# Designing a minibinder for a nucleoside deaminase

The target was a nucleoside deaminase from Microbacterium sp.

Target sequence: MLRVAKDEALAGLAEGGIPIGAALFDSAGRLLGSGHNRRVQDDDAAMHAETAAFHAAGRQRSYRDTTMVTTLSPCWYCSGLVRQFGIGRVIVGDDVSFLGGQDWLAENGVEVIVVNDPELISLMGAFIRDDPTLWNEDIGEG

Starting minibinder: SSYDEEILYIASLLARLAYGEELSEAEREAMRAFARAHPETVLKVMYRRGRIPYITAVLWLNENGEAEWRARREEQ

Modelled complex:
């Protein structure tokens, strides 16, 4: 799970984008879809890693017993996506570099597991230091 | 992978502890082994299931190299 999201983040960075990755898994642990932030690659500010992974998973009858894994705490609208479709669990690789809607998710019946993986924190920290303008654009502070 | 399985298992132990269960010595040792194997990782579990009290639980390796954990349950 977390390795798939990490690989997506690294792919995004290699493409010149923001290194945030995500993946959606079914209740049996099978990968349904994965993706990374597409702000730079597709000129699409709304395509965050979680939305990209959700899109890649395609139409599912139910998301109730799925797990969304993300390298960074989900932003406000990605947290809304999780709530809207009843995704039952979120695994967060880094809630140090950015803290989004995970508390709201946890308060509303989503199991939130935060790993705070040092490689992911270091990756995101380096990106924020190297390109604070691009980061600020993605969080609405540009 | 075995890392994903470890994370889910340890998260389940932390949740059980937060809901007031007593963990076995083997289960507590599993938490220590995880913290030692991942000394810079901080594992947190947070959620409310239905009307069950909201929980938070955290496992980490402290500055002395010892596994430390805290679990809390908010009453409704």
């Amino acid at each position: 799970m977390l390795r798939v999201a990490k690989d997506e983040a690294l792919a995004g960075l290699a493409e010149g984008g923001i290194p945030i990755g995500a993946a959606l898994f079914d209740s049996a642990g099978r990968l349904l879809g994965s993706g990374h932030n597409r702000r730079v690659q597709d000129d699409d500010a709304a395509m965050h890693a979680e939305t990209a992974a959700f899109h890649a998973a395609g139409r599912q009858r139910s998301y109730r017993d799925t797990t969304m894994v993300t390298t960074l705490s989900p932003c406000w609208y990605c947290s809304g996506l999780v709530r809207q479709f009843g995704i039952g669990r979120v695994i967060v690789g880094d809630d140090v570099s950015f803290l989004g809607g995970q508390d709201w998710l946890a308060e509303n019946g989503v199991e939130v597991i935060v790993v705070n993986d040092p490689e992911l924190i270091s990756l995101m920290g380096a990106f924020i230091r190297d390109d604070p303008t691009l980061w600020n654009e993605d969080i609405g502070e540009g | 992978s075995s890392y994903d399985e470890e994370i889910l298992y340890i998260a389940s132990l932390l949740a059980r502890l937060a809901y007031g269960e007593e963990l076995s010595e083997a289960e507590r040792e599993a938490m220590r082994a995880f913290a030692r194997a991942h000394p810079e990782t901080v594992l947190k579990v947070m959620y409310r299931r239905g009307r069950i009290p909201y929980i938070t639980a955290v496992l980490w390796l402290n500055e002395n190299g010892e596994a430390e954990w805290r679990a809390r349950r908010e009453e409704q």

All structures and effects on binding described here were computed, not measured.

Step 1. The replacements K44D and R48I, in the binder's first strand, made the modelled interaction much weaker. K44 had formed a salt bridge with target D95 and paired its backbone with target V114; aspartate, shorter and opposite in charge, only grazed V114. Position 48 gave up its backbone hydrogen bonds to target A106 and G109, and merely rested against A106. Either loss could have been responsible.

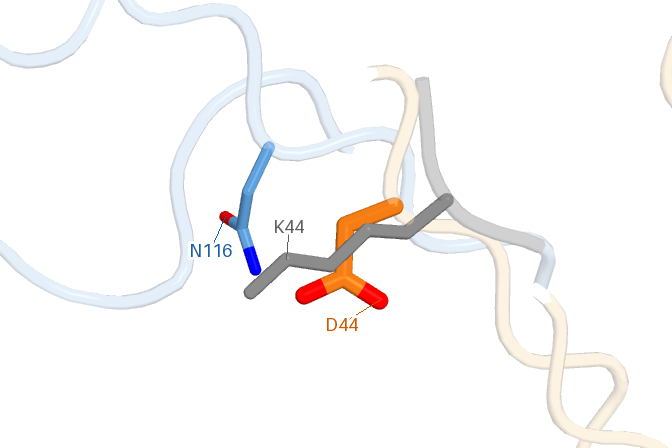
K44D near target N116, with the old binder laid onto the new pose; in close-ups the old side chain is gray, the new one orange and target residues blue. Dashes in these pictures mark polar contacts in a single prediction; the text goes by what most predictions agree on, which may be fewer bonds.

Step 2. With T41L, Y47H and R48N, the modelled interface deteriorated. The binder's loop residue 41 now reached target D117 as well as V115, and H47 lay against target E111 as tyrosine had. N48 kept the backbone bond to target A106 but lost that to G109, which may have outweighed the added packing.

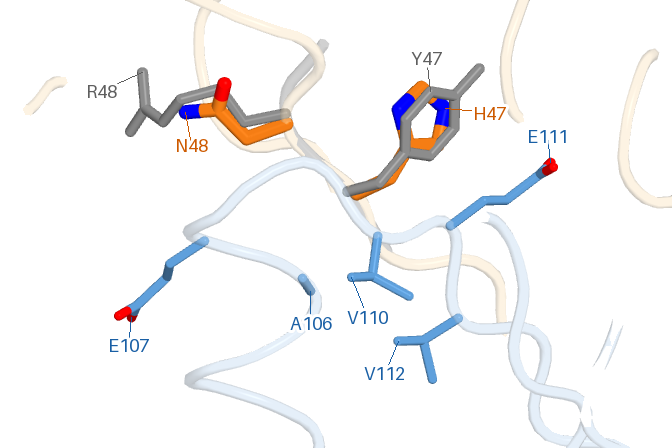
R48N and Y47H beside target A106, E107 and E111.

Step 3. S2N and Y47T left the modelled interaction essentially unchanged. Position 2, in the binder's first helix, had no lasting contact with the target in either form. T47 still touched target E111 and added a hydrogen bond to the backbone of V110, so the aromatic ring appeared dispensable. The starting design was retained.

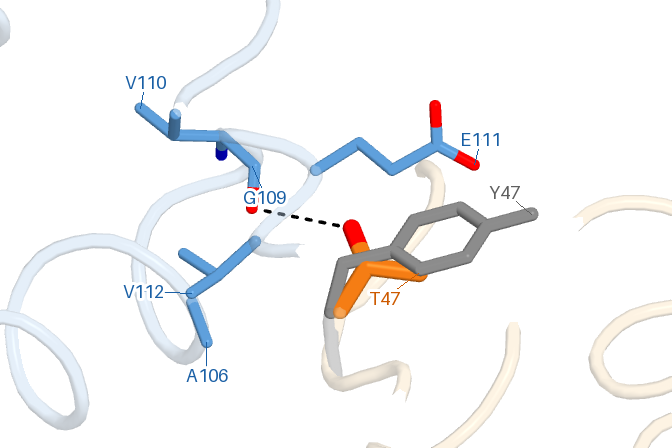
Y47T with target V110, E111 and V112.

Step 4. Combining I7Y in the first helix with L43W in the first strand weakened the modelled interaction sharply. Binder I7 and L43 had both rested on target V115, an aliphatic side chain well matched to their own. Large aromatic rings may have crowded this spot, but the variant could not be placed reliably on the target.

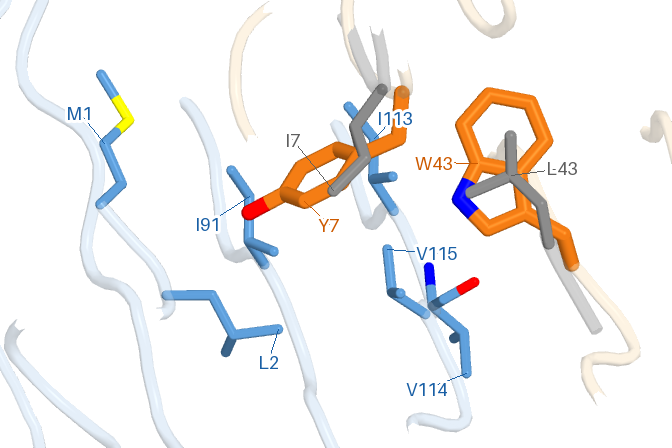
L43W and I7Y around target I113, V114 and V115.

Step 5. The modelled interface deteriorated severely after A11E and L43R. A11, on the binder's first helix, had lain against target I113, and L43 against target V115. No dependable binding arrangement emerged, plausibly because charged groups lose their contact with water when pressed onto a hydrophobic surface and gain little in return.

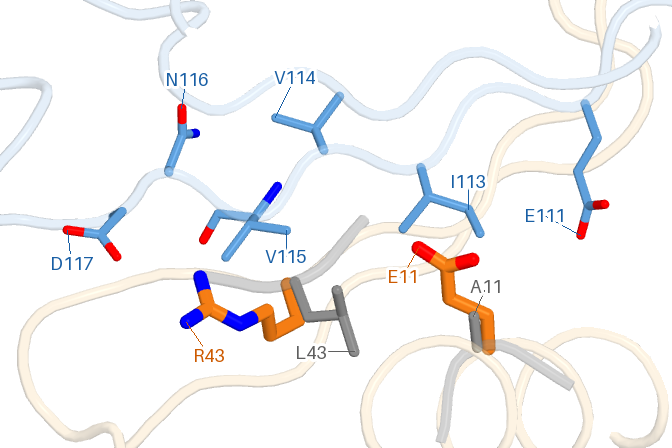
L43R and A11E near target I113 and V115, with the variant laid onto the earlier design's pose.

Step 6. M46N, Y47E and V58T together gave a weaker modelled interaction. Binder N46 kept the backbone bond to target V112 but lost methionine's packing on A106 and V112. E47 brought a negative charge close to target E111, making repulsion a likely contributor. Position 58, in the second strand, stayed clear of the target.

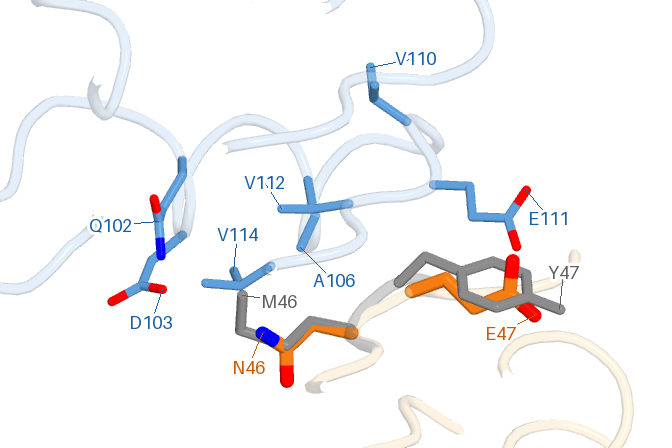
M46N and Y47E beside target A106, E111 and V112.

Step 7. When D4K was paired with K44Y, the modelled interaction became far weaker. D4, early in the binder's first helix, had hydrogen-bonded to the backbone of target M1 and L2, where an acid suits the amide groups and lysine would not. Tyrosine could not reproduce K44's salt bridge with target D95. The variant's placement was too uncertain to apportion the damage.

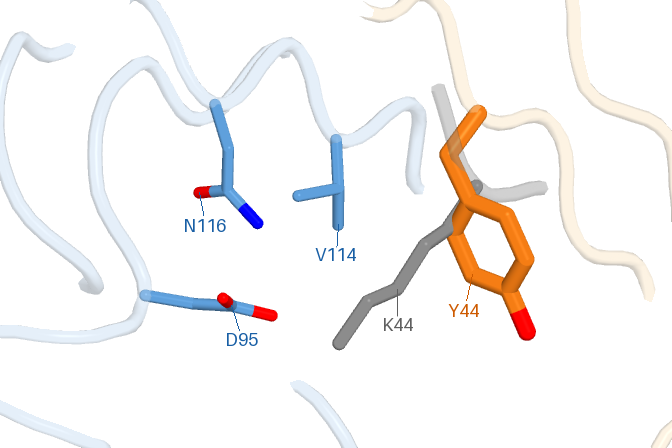
K44Y with target D95, V114 and N116.

Step 8. D4G and E40L caused the modelled interface to deteriorate. Binder G4 lost the bonds to target M1 and L2, although binder L8 picked up contact with M1. In the loop before the first strand, L40 touched target P118 just as glutamate had. The missing aspartate was the more visible explanation, though it was not tested alone.

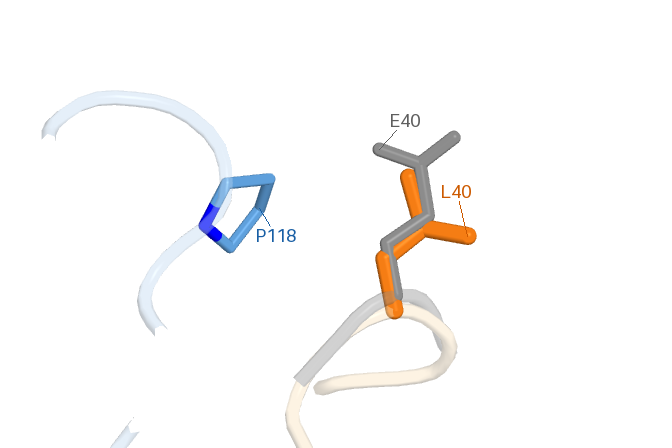
E40L next to target P118.

Step 9. Y47T, this time with I55V, made the modelled interaction stronger. Binder T47 only brushed target E111, and position 55, in the second strand, made no lasting contact. Binder M46 gained packing on target D103, while R48 traded its backbone bond with A106 for a bond to the backbone of E107. Since Y47T had been neutral alongside S2N, an indirect effect of I55V was possible. This variant became the best design so far.

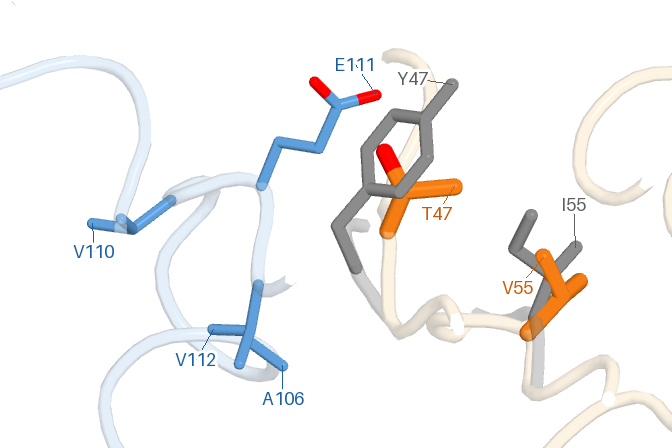
Y47T and I55V, with target A106, V110, E111 and V112.

Step 10. The modelled interface improved with E22R, M46G and I52L. The binder's loop positions 22 and 52 lay away from the target. G46 surrendered methionine's packing on target Q102, D103, A106 and V112, yet kept the backbone bond to V112. Meanwhile binder T47 settled against target E111, and R48 regained its bond to A106 and packed on E107. Removing bulk may have let the strand seat better, which also suggested that lost packing alone did not explain step 6. All three replacements were carried forward.

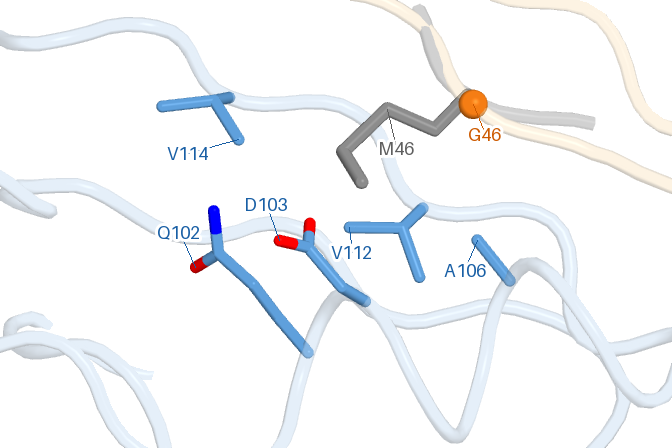
M46G facing target Q102, D103, A106 and V112.

Step 11. E40A and R48Y produced a much weaker modelled interaction than the best design so far. Binder A40 still touched target P118. Y48 lay against target A106 and E107, but arginine's hydrogen bonds to their backbones were gone. As in step 1, nonpolar contact appeared a poor substitute for these bonds near the end of a target helix.

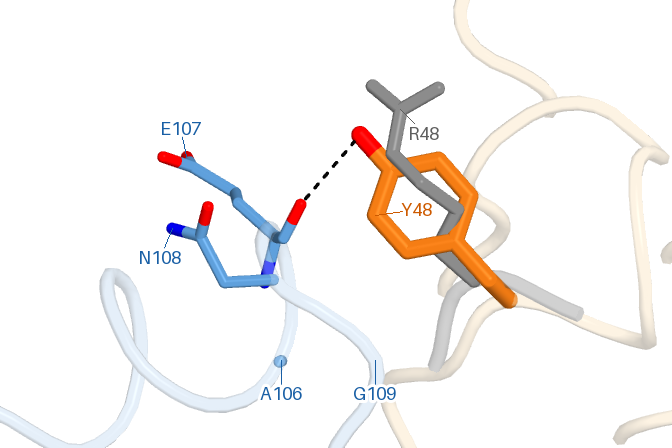
R48Y beside target A106, E107, N108 and G109.

Step 12. A steep deterioration of the modelled interface followed L8A, T41D and Y54R. Binder L8 had packed on target M1 and R89, T41 on V115, and the loop residue Y54 on A106 and E107. The replacements shortened the first and put charges at the other two. With no trustworthy model of the complex, their effects could not be separated.

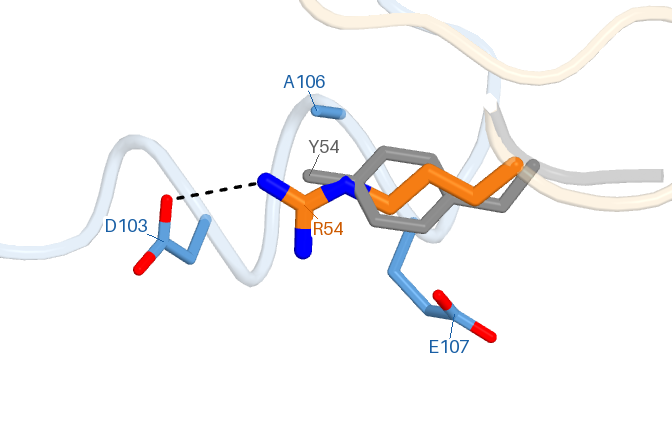
Y54R near target D103, A106 and E107.

Step 13. E40F with K44V left the modelled interaction greatly weakened. Binder E40 had touched target P118, while K44 had lain along target V114 and reached D95. Valine suits a strand but has neither the length nor the charge for that salt bridge. The binder found no well-defined position on the target.

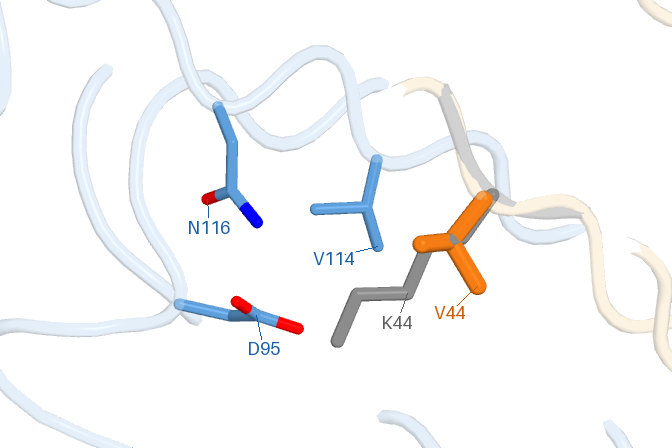
K44V with target D95, V114 and N116.

Step 14. On introducing A11V and E40I, the modelled interface deteriorated badly. Binder V11 remained against target I113, but I40 shifted from target P118 to V115, which binder T41 no longer touched. At the strand's far end, R48 lost its bonds to target A106 and E107. Such distant changes suggested that one or both branched side chains had altered how the binder sat.

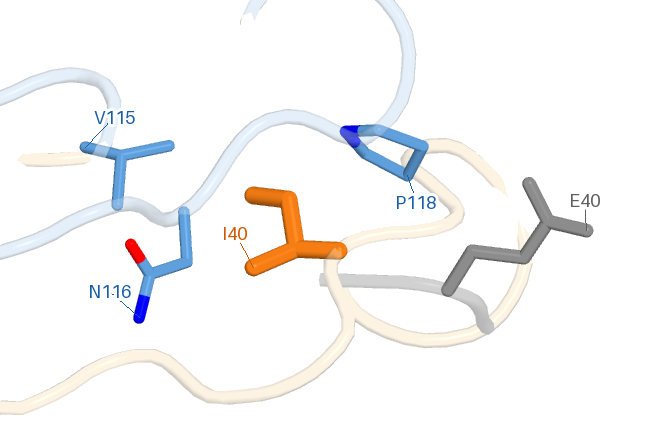
E40I near target V115, N116 and P118.

Step 15. The pair I7F and R48F weakened the modelled interaction substantially. Binder F7 spread over target I91 and I113 as well as V115, while binder L8 lost contact with target R89. F48 lay on target E107, N108 and G109 without arginine's hydrogen bonds. Broader packing again seemed unable to make up for those bonds.

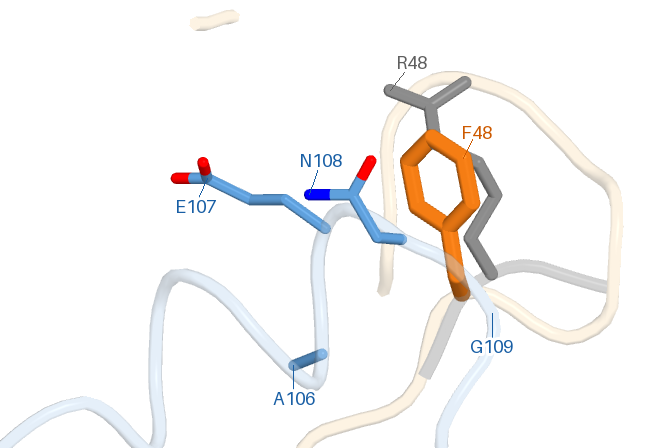
R48F beside target A106, E107, N108 and G109.

Step 16. Three neighboring strand replacements, L43F, K44Y and V45I, made the modelled interface far poorer. Binder L43 had packed on target V115, K44 had paired with target D95, and V45 had lightly touched target V112 and I113. No reliable arrangement was obtained, and both the added bulk and the lost charge were plausible causes.

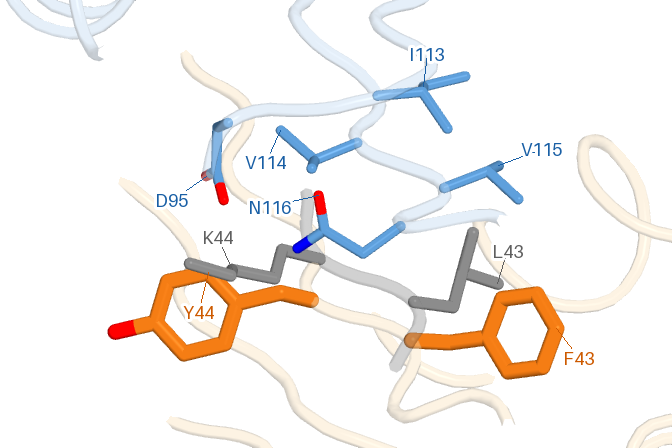
K44Y and L43F with target D95, I113, V114 and V115.

Step 17. E40F and T47Y, which restored the original tyrosine, yielded a weaker modelled interaction. Binder F40 and Y47 kept the contacts with target P118 and E111 respectively, but R48 stopped packing on target E107. Because E40F appeared here with a milder loss, K44V was probably the larger problem in step 13.

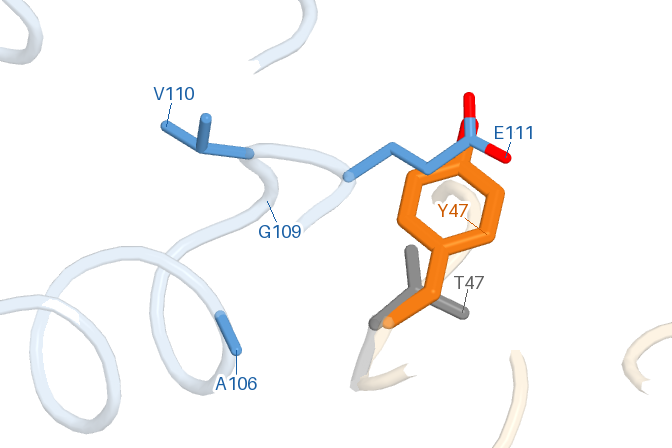
T47Y beside target G109, V110 and E111.

Step 18. With A15I and R28L, the modelled interface improved. A15, on the binder's first helix, had made no lasting contact, whereas isoleucine reached target E111, presumably against the nonpolar stem of its side chain. Position 28, in the second helix, remained out of contact. Binder V45 now packed on target I113, and T47 hydrogen-bonded to the backbone of V110. A15I offered the more direct explanation, although it was not isolated. Both replacements were kept.

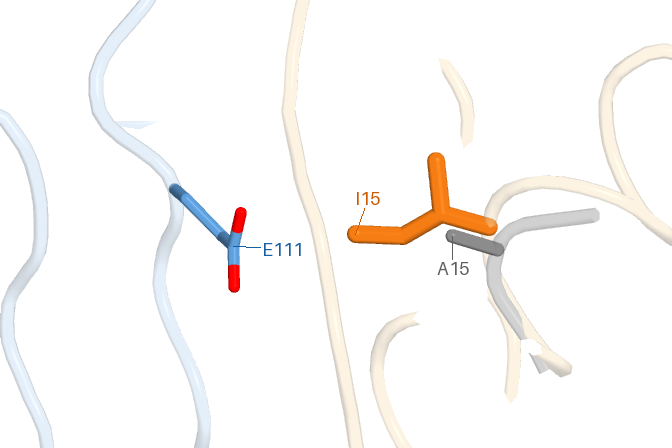
A15I next to target E111.

The design from step 18 was the best overall, with a confidently modelled interface and a predicted interaction far stronger than at the start. It carried A15I, E22R, R28L, M46G, Y47T, I52L and I55V.

Final minibinder: SSYDEEILYIASLLIRLAYGERLSEAELEAMRAFARAHPETVLKVGTRRGRLPYVTAVLWLNENGEAEWRARREEQ

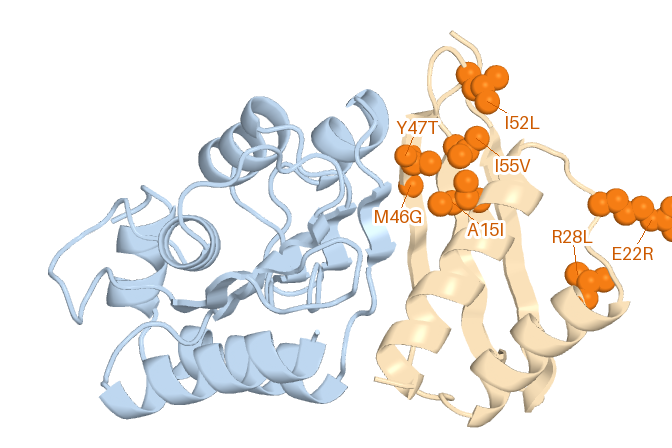
The final complex, with the target pale blue, the binder pale orange and side chains that differ from the start as orange spheres.

The predictions favored a binder strand paired backbone to backbone with target V112 and V114. On that strand they favored lysine at 44 for target D95, glycine at 46, a small polar threonine at 47 for the backbone of target V110, and arginine at 48 for the backbones of target A106 and E107. Beside it, binder I7, A11 and V45 covered target V115 and I113 with compact aliphatic groups, while L8 met R89 and I15 met E111. At the edges, the favored binder residues were D4 for the backbone of target M1, E40 against P118, and Y54 against A106 and E107.

Every variant that replaced binder D4, E40, L43, K44 or R48 had weaker predicted binding. The predictions also argued against aromatic bulk or new charges over target I113 and V115, and against an acid facing target E111. Since replacements always came in groups, these preferences remained inferences, best supported where the same pattern recurred, as at binder positions 44 and 48.